Researcher: The target is an ArsR family transcriptional regulator from Alphaproteobacteria, possibly a single domain of it: MNVREMIPASGKAADLLRSLSHPQRLLVLCALGKDERSVAELRELLGIDQVPMSQQLMRLRADGLVESRRDGTTAYYRITRPEVLTVVEALHSAFCR

The starting minibinder has 83 residues: SEEEEESEEEDEEDLQTYIEIFYALLEILKKLKKKGGKSAEEKIRVIVMFMLAALAEVAKAPNGNPELIDRMIDELEEVLEES

The two are predicted to dock like this:
């Protein structure tokens, strides 16, 4: 396998990687894992106020890292893409244990 | 909503973070190569893709270290070559 020839193909991963390099965004992704959590649950787990939490979640959704659904006034978030789960699980082992 | 954040421009100074991500993923890659199987092969492809993205970010850094980049490439190739 020729790594140097493969580097140009990594472009789609770059947005995900930049999000993963932000400490709070990585912690949000670690707290989600394979679970679905409300904003209130994430705030409780991470100790983050509502406005900063909403900003992190909006950015993660815009980057395609999480999806949201609503149940009444409550928004729930989850990681649904297998490749995102794979990377988050790997980084959870290294950074979030 | 200003979004977006020009705050991402500040991450260009996070060269060390990309290096750390690469080596964390390298350790996971080693475990997946030992495990084997179709499930591991699919995960290997994903992990390698993100390791390549981290390499690209390290290579773009103004203070990039060409010897480090070559070493990172060699280490990834060694793991991928394991027989």
């Amino acid at each position: 396998m020729n790594v140097r020839e493969m580097i140009p193909a990594s472009g789609k991963a770059a947005d995900l990687l930049r999000s993963l390099s932000h400490p709070q965004r990585l912690l949000v992704l670690c707290a989600l894992g394979k679970d679905e959590r409300s904003v209130a649950e994430l705030r409780e787990l991470l100790g983050i106020d509502q406005v900063p939490m909403s900003q992190q979640l909006m950015r993660l959704r815009a980057d395609g890292l999480v999806e949201s659904r609503r149940d009444g006034t409550t928004a729930y978030y989850r990681i649904t893409r297998p490749e995102v789960l794979t990377v988050v699980e790997a980084l959870h082992s290294a950074f979030c244990r | 909503s200003e979004e977006e954040e020009e705050s991402e421009e500040e991450d260009e100074e996070d060269l060390q973070t990309y290096i750390e991500i690469f080596y964390a993923l390298l350790e996971i890659l080693k475990k997946l190569k030992k495990k084997g199987g179709k499930s591991a092969e699919e995960k290997i492809r994903v992990i390698v893709m993100f390791m390549l993205a981290a390499l690209a970010e390290v290579a773009k850094a103004p203070n990039g270290n060409p010897e480090l980049i070559d070493r990172m490439i060699d280490e990834l190739e060694e793991v991928l070559e394991e027989s």

Where do they meet?

Modeller: On a largely nonpolar, helical surface of the target, formed by its N-terminal stretch through Ser21 and a C-terminal stretch from Glu83 to Phe95. The binder's first two helices touch both stretches, and its third covers the N-terminal tip. All structures and binding outcomes here are computed predictions, not measurements.

Researcher: What does Ala53His + Ala56Asn do in the binder's second helix?

Modeller: Predicted affinity is lower. Binder Ala53 rests on target Ala13, and Ala56 grazes target Ile7 and Ser10. The mutant has no reliable pose, so crowding by the larger, polar side chains is only a guess.

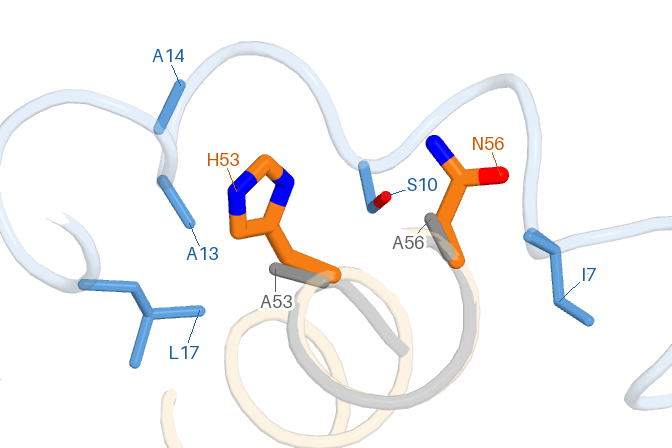
Ala53His + Ala56Asn near target Ile7, Ser10 and Ala13, with old side chains gray, new ones orange and target residues blue. Here and below, any dashes link polar atoms that lie close in one sampled model; the text follows the consensus of the predictions, so the two can differ.

Researcher: And Phe50Leu + Ala56Lys, in the same helix?

Modeller: Predicted affinity is about the same, so the starting design remains the running best. Leu50 keeps phenylalanine's contacts with target Leu16 and Val87 and trades Ala13 for Leu17, while Lys56 reaches target Ile7. Both may be neutral, or a gain may offset a loss.

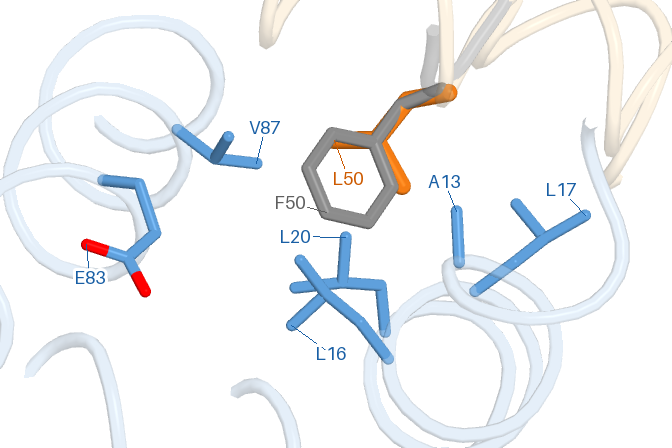
Phe50Leu among target Ala13, Leu16, Leu17 and Val87.

Researcher: What about Asp11Arg + Met49Ile, in the first and second helices?

Modeller: The pair is predicted to be harmless, with no gain. Binder Asp11 only brushes target Arg18, and Arg11 has no lasting contact. Methionine and isoleucine at 49 both skim target Ser10 and Ala13.

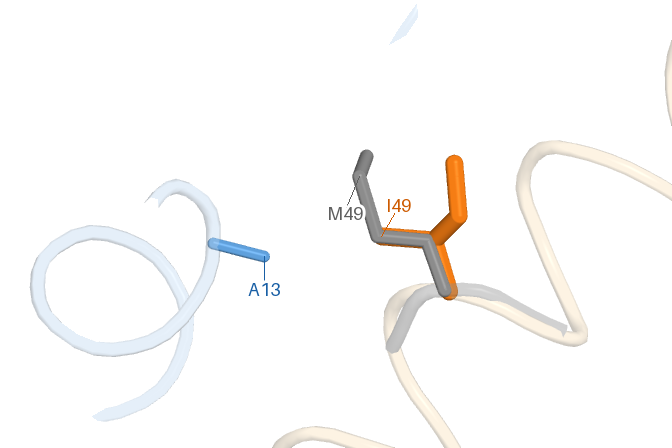
Met49Ile beside target Ala13.

Researcher: How does Glu8Asp + Leu80Ala fare, in the first and third helices?

Modeller: It comes out level in the prediction. Neither acid at 8 engages the target. Ala80 still touches target Met1, as leucine does, and binder Leu52 picks up target Val3. Bulk at 80 seems dispensable.

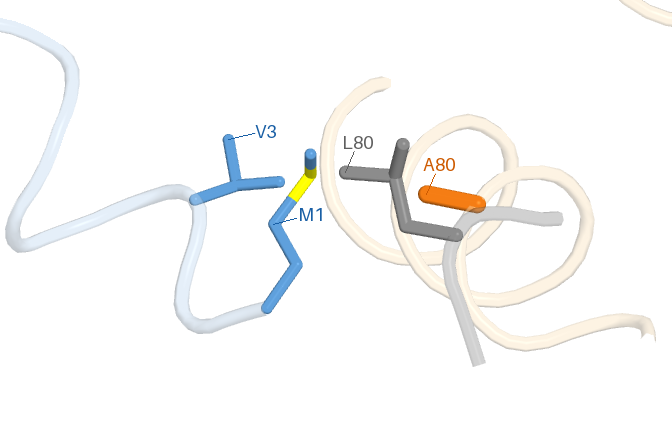
Leu80Ala near target Met1 and Val3.

Researcher: What happens with Glu20Arg + Ile21Met in the first helix?

Modeller: Predicted affinity is much higher, and this becomes the running best. Arg20 keeps glutamate's contact with target Phe95 and adds a hydrogen bond to the backbone of Ala94. Met21 retains isoleucine's packing against target Leu17, Ser21, Leu91 and Phe95 and also reaches Leu20. A longer, unbranched chain may fit this nonpolar hollow better, but the credit cannot be divided between the mutations.

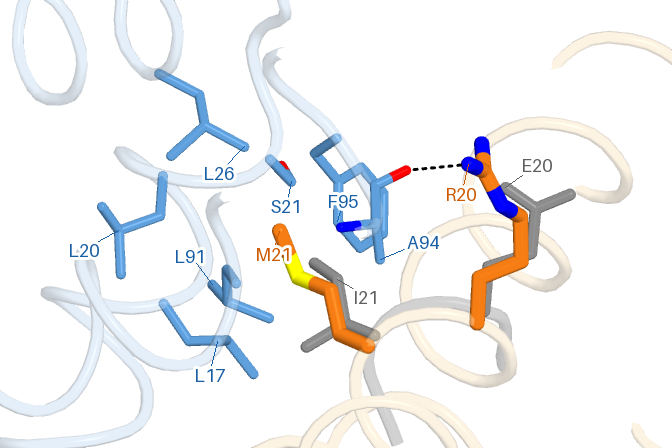
Glu20Arg + Ile21Met with target Leu17, Leu20, Ser21, Leu91, Ala94 and Phe95.

Researcher: On that background, what does Tyr18Arg + Leu76Phe do in the first and third helices?

Modeller: The modelled interface deteriorates sharply. Binder Tyr18 lies against target Leu17 and Ser21, whereas Arg18 hardly touches them and brings a positive charge near the target's own Arg18. Phe76 meets target Val3 just as leucine does. Losing the tyrosine ring is the more visible explanation, though it is not isolated.

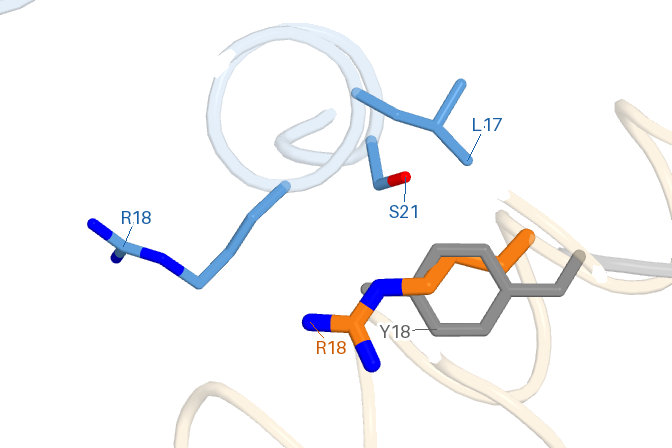
Tyr18Arg near target Leu17, Arg18 and Ser21.

Researcher: And Ala56Lys + Glu57Leu, in the second helix?

Modeller: That is predicted to boost binding greatly, making it the running best. Where alanine hardly reaches the target, Lys56 lies along target Ile7 and Gly11 and hydrogen-bonds to the Pro8 backbone. Leu57 gives up glutamate's salt bridge to target Arg18 but packs against Ala14, Leu17 and Arg18.

Researcher: Why would giving up a salt bridge pay?

Modeller: Exposed salt bridges compete with water, so covering nonpolar surface may be worth more. Lys56 brings no net gain alongside Leu50, so it may depend on its neighbours. The fit also shifts: binder Leu52 gains a backbone hydrogen bond to target Ser10, while binder Thr17 and Tyr18 lose target Ser21 and Leu17, respectively.

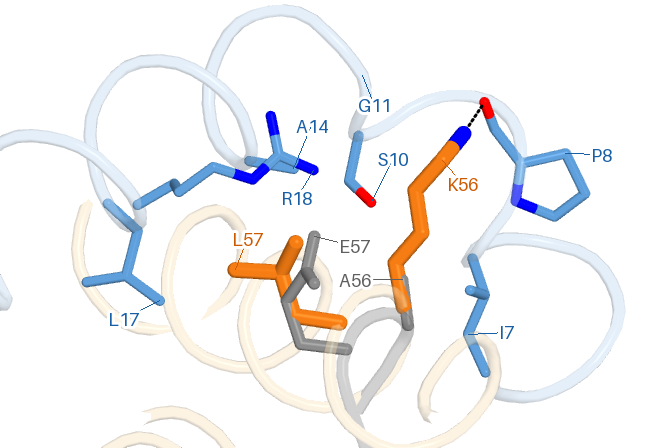
Ala56Lys + Glu57Leu along target Ile7, Pro8, Gly11, Ala14, Leu17 and Arg18.

Researcher: What about Val48Gly + Met49Ile, also in the second helix?

Modeller: It comes out behind in the prediction. Binder Val48 has no stable target contact, and Gly48 just grazes target Met6. Residue 49 moves from target Ala13 to Met6 and Ala9, and binder Leu52 loses its hydrogen bond as nearby contacts rearrange. Since Ile49 is tolerated in an earlier mutant, I suspect glycine, which tends to loosen helices.

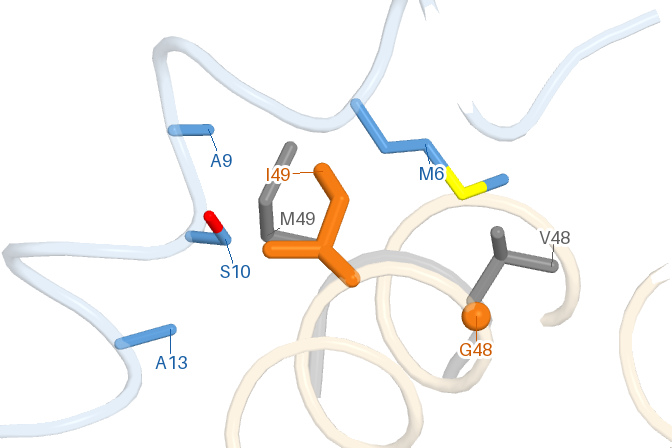
Val48Gly + Met49Ile near target Met6, Ala9, Ser10 and Ala13.

Researcher: How does Arg20Ile + Phe50Lys fare, in the first and second helices?

Modeller: Predicted affinity is far lower, with no dependable pose. In the running best, Arg20 leans on target Phe95, and Phe50 sits among target Ala13, Leu16, Leu17, Glu83 and Val87. Burying a lysine charge in that mostly nonpolar patch is probably costly, though losing Arg20 may contribute.

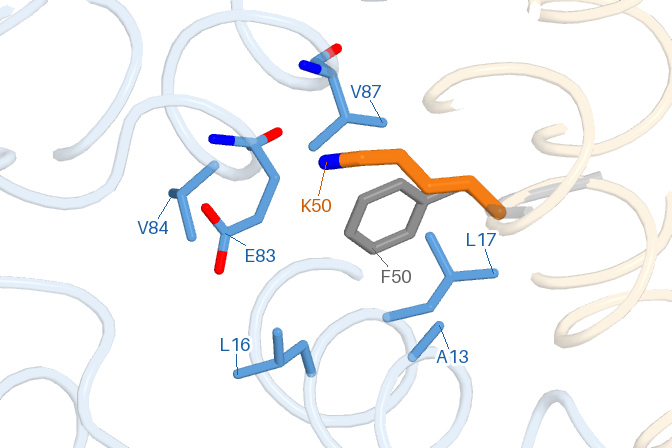
Phe50Lys, laid onto the earlier design's pose, among target Ala13, Leu16, Leu17, Glu83 and Val87.

Researcher: And Val46Thr + Met49Ile, in the second helix?

Modeller: Predicted affinity barely moves. Threonine resembles valine in shape and keeps its contacts with target Glu83 and Thr86, polar neighbours that plausibly accept a hydroxyl. Ile49 touches target Ala13 more lightly than methionine, at no evident cost.

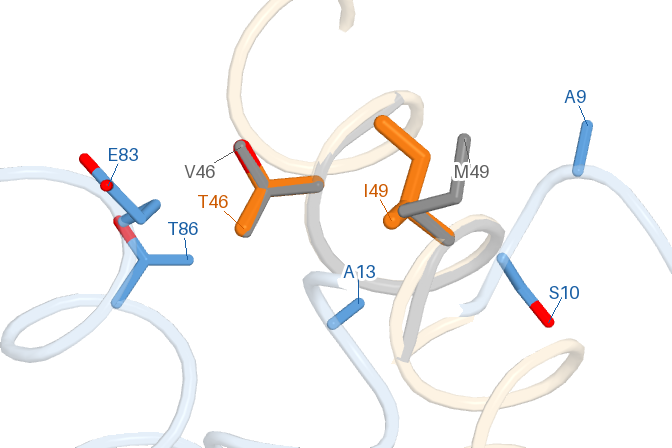
Val46Thr + Met49Ile with target Ser10, Ala13, Glu83 and Thr86.

Researcher: What does Asp14Glu + Phe50Met do, in the first and second helices?

Modeller: It is predicted to diminish binding. Neither acid at 14 holds a target contact. Met50 keeps target Ala13, Leu16 and Val87 but loses phenylalanine's reach to Leu17 and Glu83. Binder Leu25, Lys56 and Leu57 also shed contacts, while Thr17 and Tyr18 regain some. Flexible methionine may fill this patch less well than a ring, although leucine is tolerated in the earlier background with Lys56.

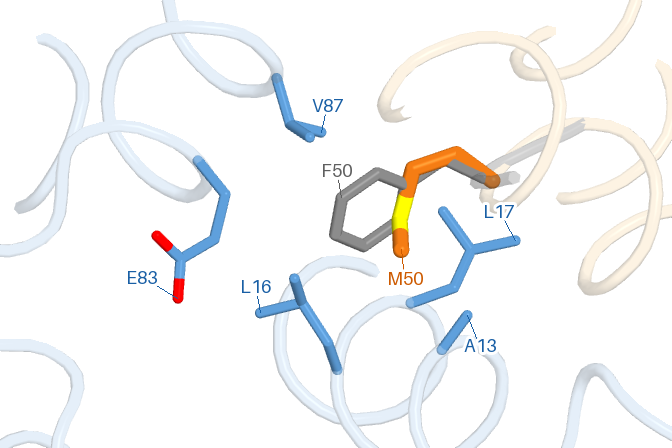
Phe50Met among target Ala13, Leu16, Leu17, Glu83 and Val87.

Researcher: What about Glu2Pro + Arg45Lys, at the binder's N-terminus and in its second helix?

Modeller: The modelled interface is essentially unchanged. Neither position engages the target before or after. Proline is usually easy to accommodate at the start of a helix, and lysine preserves the charge.

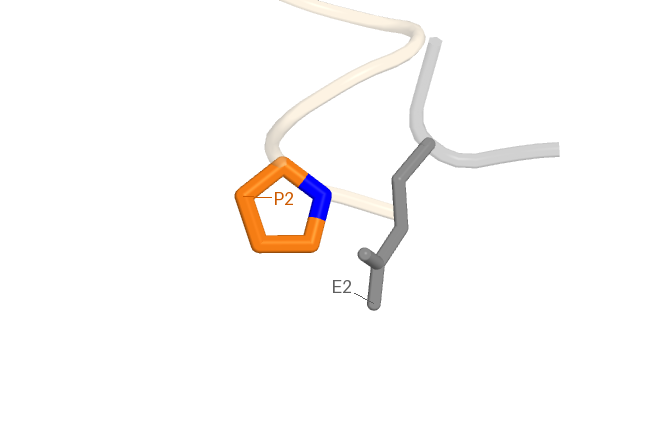
Glu2Pro, with the old binder laid onto the new pose and no target residue close enough to draw.

Researcher: And the combination Glu2Pro + Met49Ile?

Modeller: It ties with the running best in the prediction. Binder position 2 stays clear of the target, and Ile49 again swaps methionine's packing on target Ala13 for a glancing touch of Ser10 and Ala13.

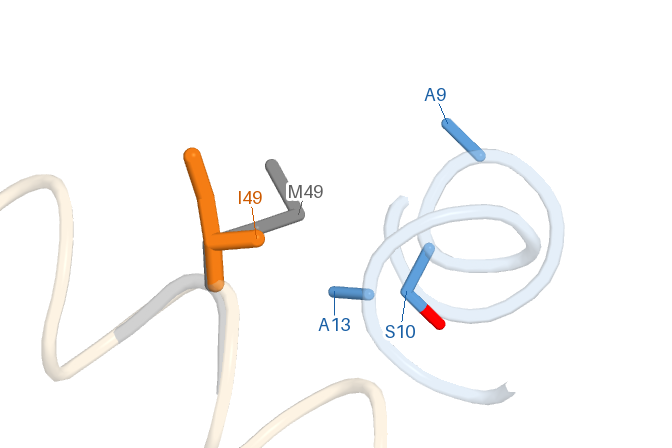
Met49Ile near target Ala9, Ser10 and Ala13.

Researcher: How about Glu5Gly + Val46Thr, in the first and second helices?

Modeller: These are predicted to be harmless, without improving anything. Position 5 makes no steady target contact with either residue, so any added flexibility may matter little. Thr46 again takes valine's place against target Glu83 and Thr86.

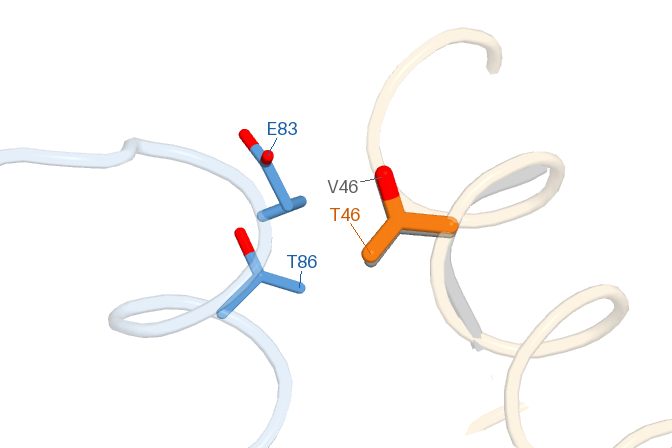
Val46Thr against target Glu83 and Thr86.

Researcher: What happens with Leu25Ala + Glu77Asp, in the first and third helices?

Modeller: The mutant falls far behind in the prediction and has no trustworthy pose. Binder Leu25 packs against target Val87 and Leu91, while Glu77 touches target Val3 and hydrogen-bonds to its backbone. Alanine could leave a cavity and the shorter aspartate could miss that bond. Either or both may be responsible.

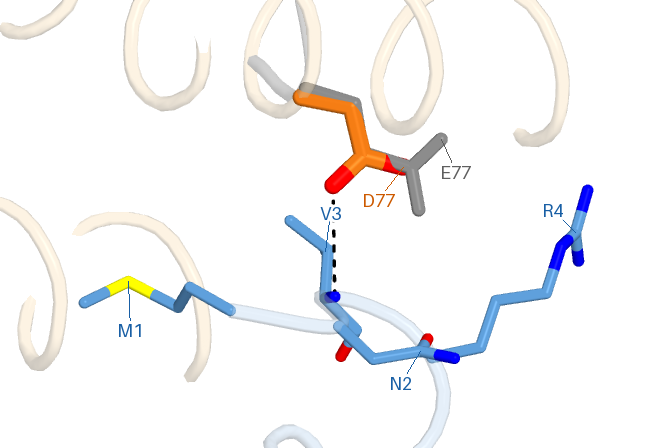
Glu77Asp near target Met1, Asn2, Val3 and Arg4.

Researcher: And Leu25Phe + Lys43Asn, in the first and second helices?

Modeller: Predicted affinity is lower. Phe25 keeps leucine's partners and adds target Leu17 and Ala90. Asn43 keeps lysine's contact with target Thr86 and adds a hydrogen bond to it. These contacts do not explain the decline, and they show that touching more of the target need not help.

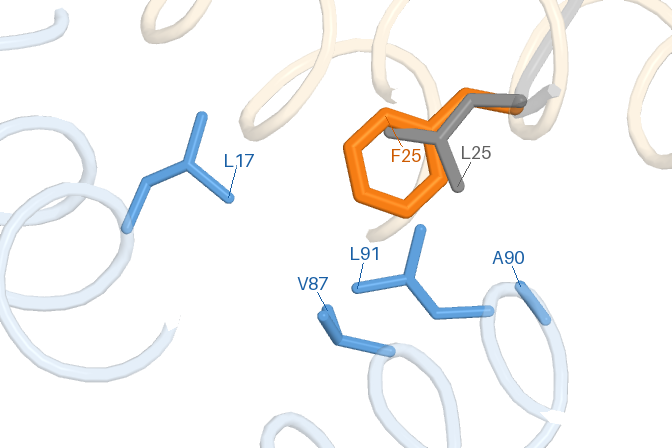
Leu25Phe among target Leu17, Val87, Ala90 and Leu91.

Researcher: What does Leu25Asn + Leu76Met do, in the first and third helices?

Modeller: It is predicted to be very harmful, and the pose becomes uncertain. Asparagine would put a polar amide where Leu25 meets target Val87 and Leu91. Methionine seems a milder replacement for Leu76, which rests on target Val3. Every mutant that replaces Leu25 falls behind, suggesting a need for both its size and its nonpolar character, though each carries another mutation.

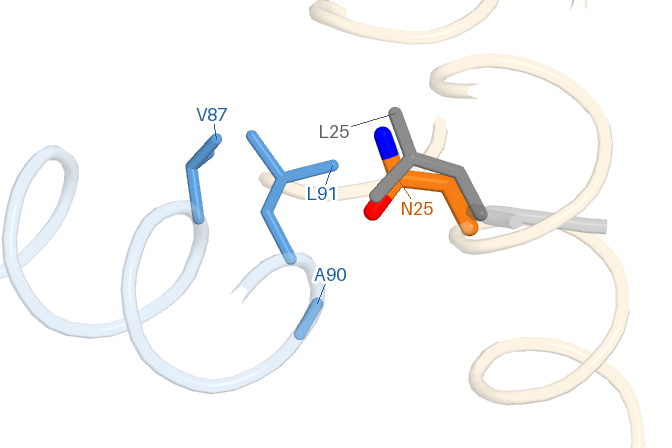
Leu25Asn near target Val87, Ala90 and Leu91.

Researcher: What about Ile28Ala + Ile73Leu, in those same helices?

Modeller: Predicted affinity holds roughly steady. Ala28 still touches target Ala90, but Leu73 loses isoleucine's contacts with target Val3, Arg4 and Ile7. Other contacts shift both ways, including a new hydrogen bond from binder Lys56 to target Ser10. The lost packing may be dispensable or compensated.

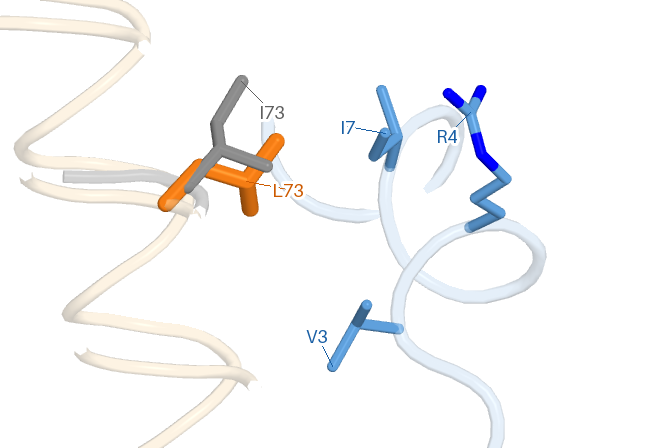
Ile73Leu near target Val3, Arg4 and Ile7.

Researcher: And Ala24Ile + Ile73Gln, again in the first and third helices?

Modeller: The modelled interface deteriorates greatly. Ile24 presses on target Ala94 and Phe95, which alanine only skims, while binder Leu25 loses target Val87 and Leu91 and binder Tyr18 loses Ser21. Gln73 drops isoleucine's target contacts, but so does the tolerated Leu73. Bulk at 24 may therefore be prying the first helix away, though glutamine's polarity could also matter.

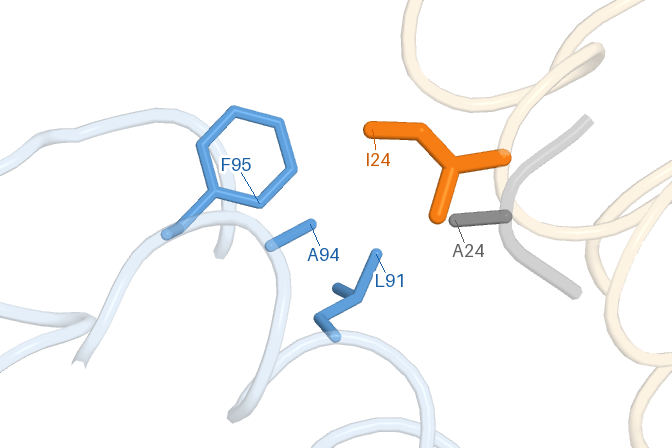
Ala24Ile beside target Leu91, Ala94 and Phe95.

Researcher: Which design is best overall?

Modeller: The one carrying Glu20Arg + Ile21Met + Ala56Lys + Glu57Leu, which comes out far ahead of the start in the prediction and has a confidently modelled interface: SEEEEESEEEDEEDLQTYIRMFYALLEILKKLKKKGGKSAEEKIRVIVMFMLAALKLVAKAPNGNPELIDRMIDELEEVLEES

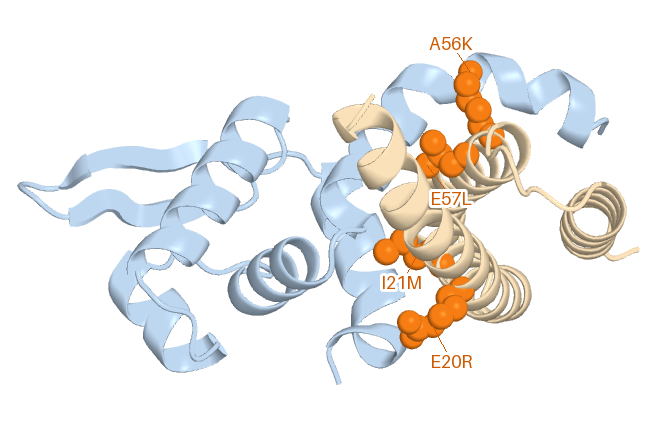
The whole final complex, with the target pale blue, the binder pale orange and side chains that differ from the start as orange spheres.

Researcher: So what does this target want from a binder?

Modeller: The predictions favor well-fitted nonpolar side chains over target Leu16, Leu17, Val87, Leu91 and Phe95: methionine at binder position 21, leucine at 25 and phenylalanine at 50, flanked by Tyr18 and Arg20. The arginine's hydrogen bond does not persist in the final model, but its contact with target Phe95 does. Along the target's N-terminal helix they favor a long lysine at 56 paired with leucine at 57, while binder Asp70 pairs with target Arg4 and Glu77 holds the backbone of target Val3.

Binder positions 28, 46, 49 and 80 appear to accept modest changes, as do those away from the target at the binder's N-terminus. The predictions argue against bulk at 24 and 53, charge at 18 and 50, a smaller, larger or polar residue at 25, and glycine at 48. Because the mutations come in pairs, each single-position preference remains an inference.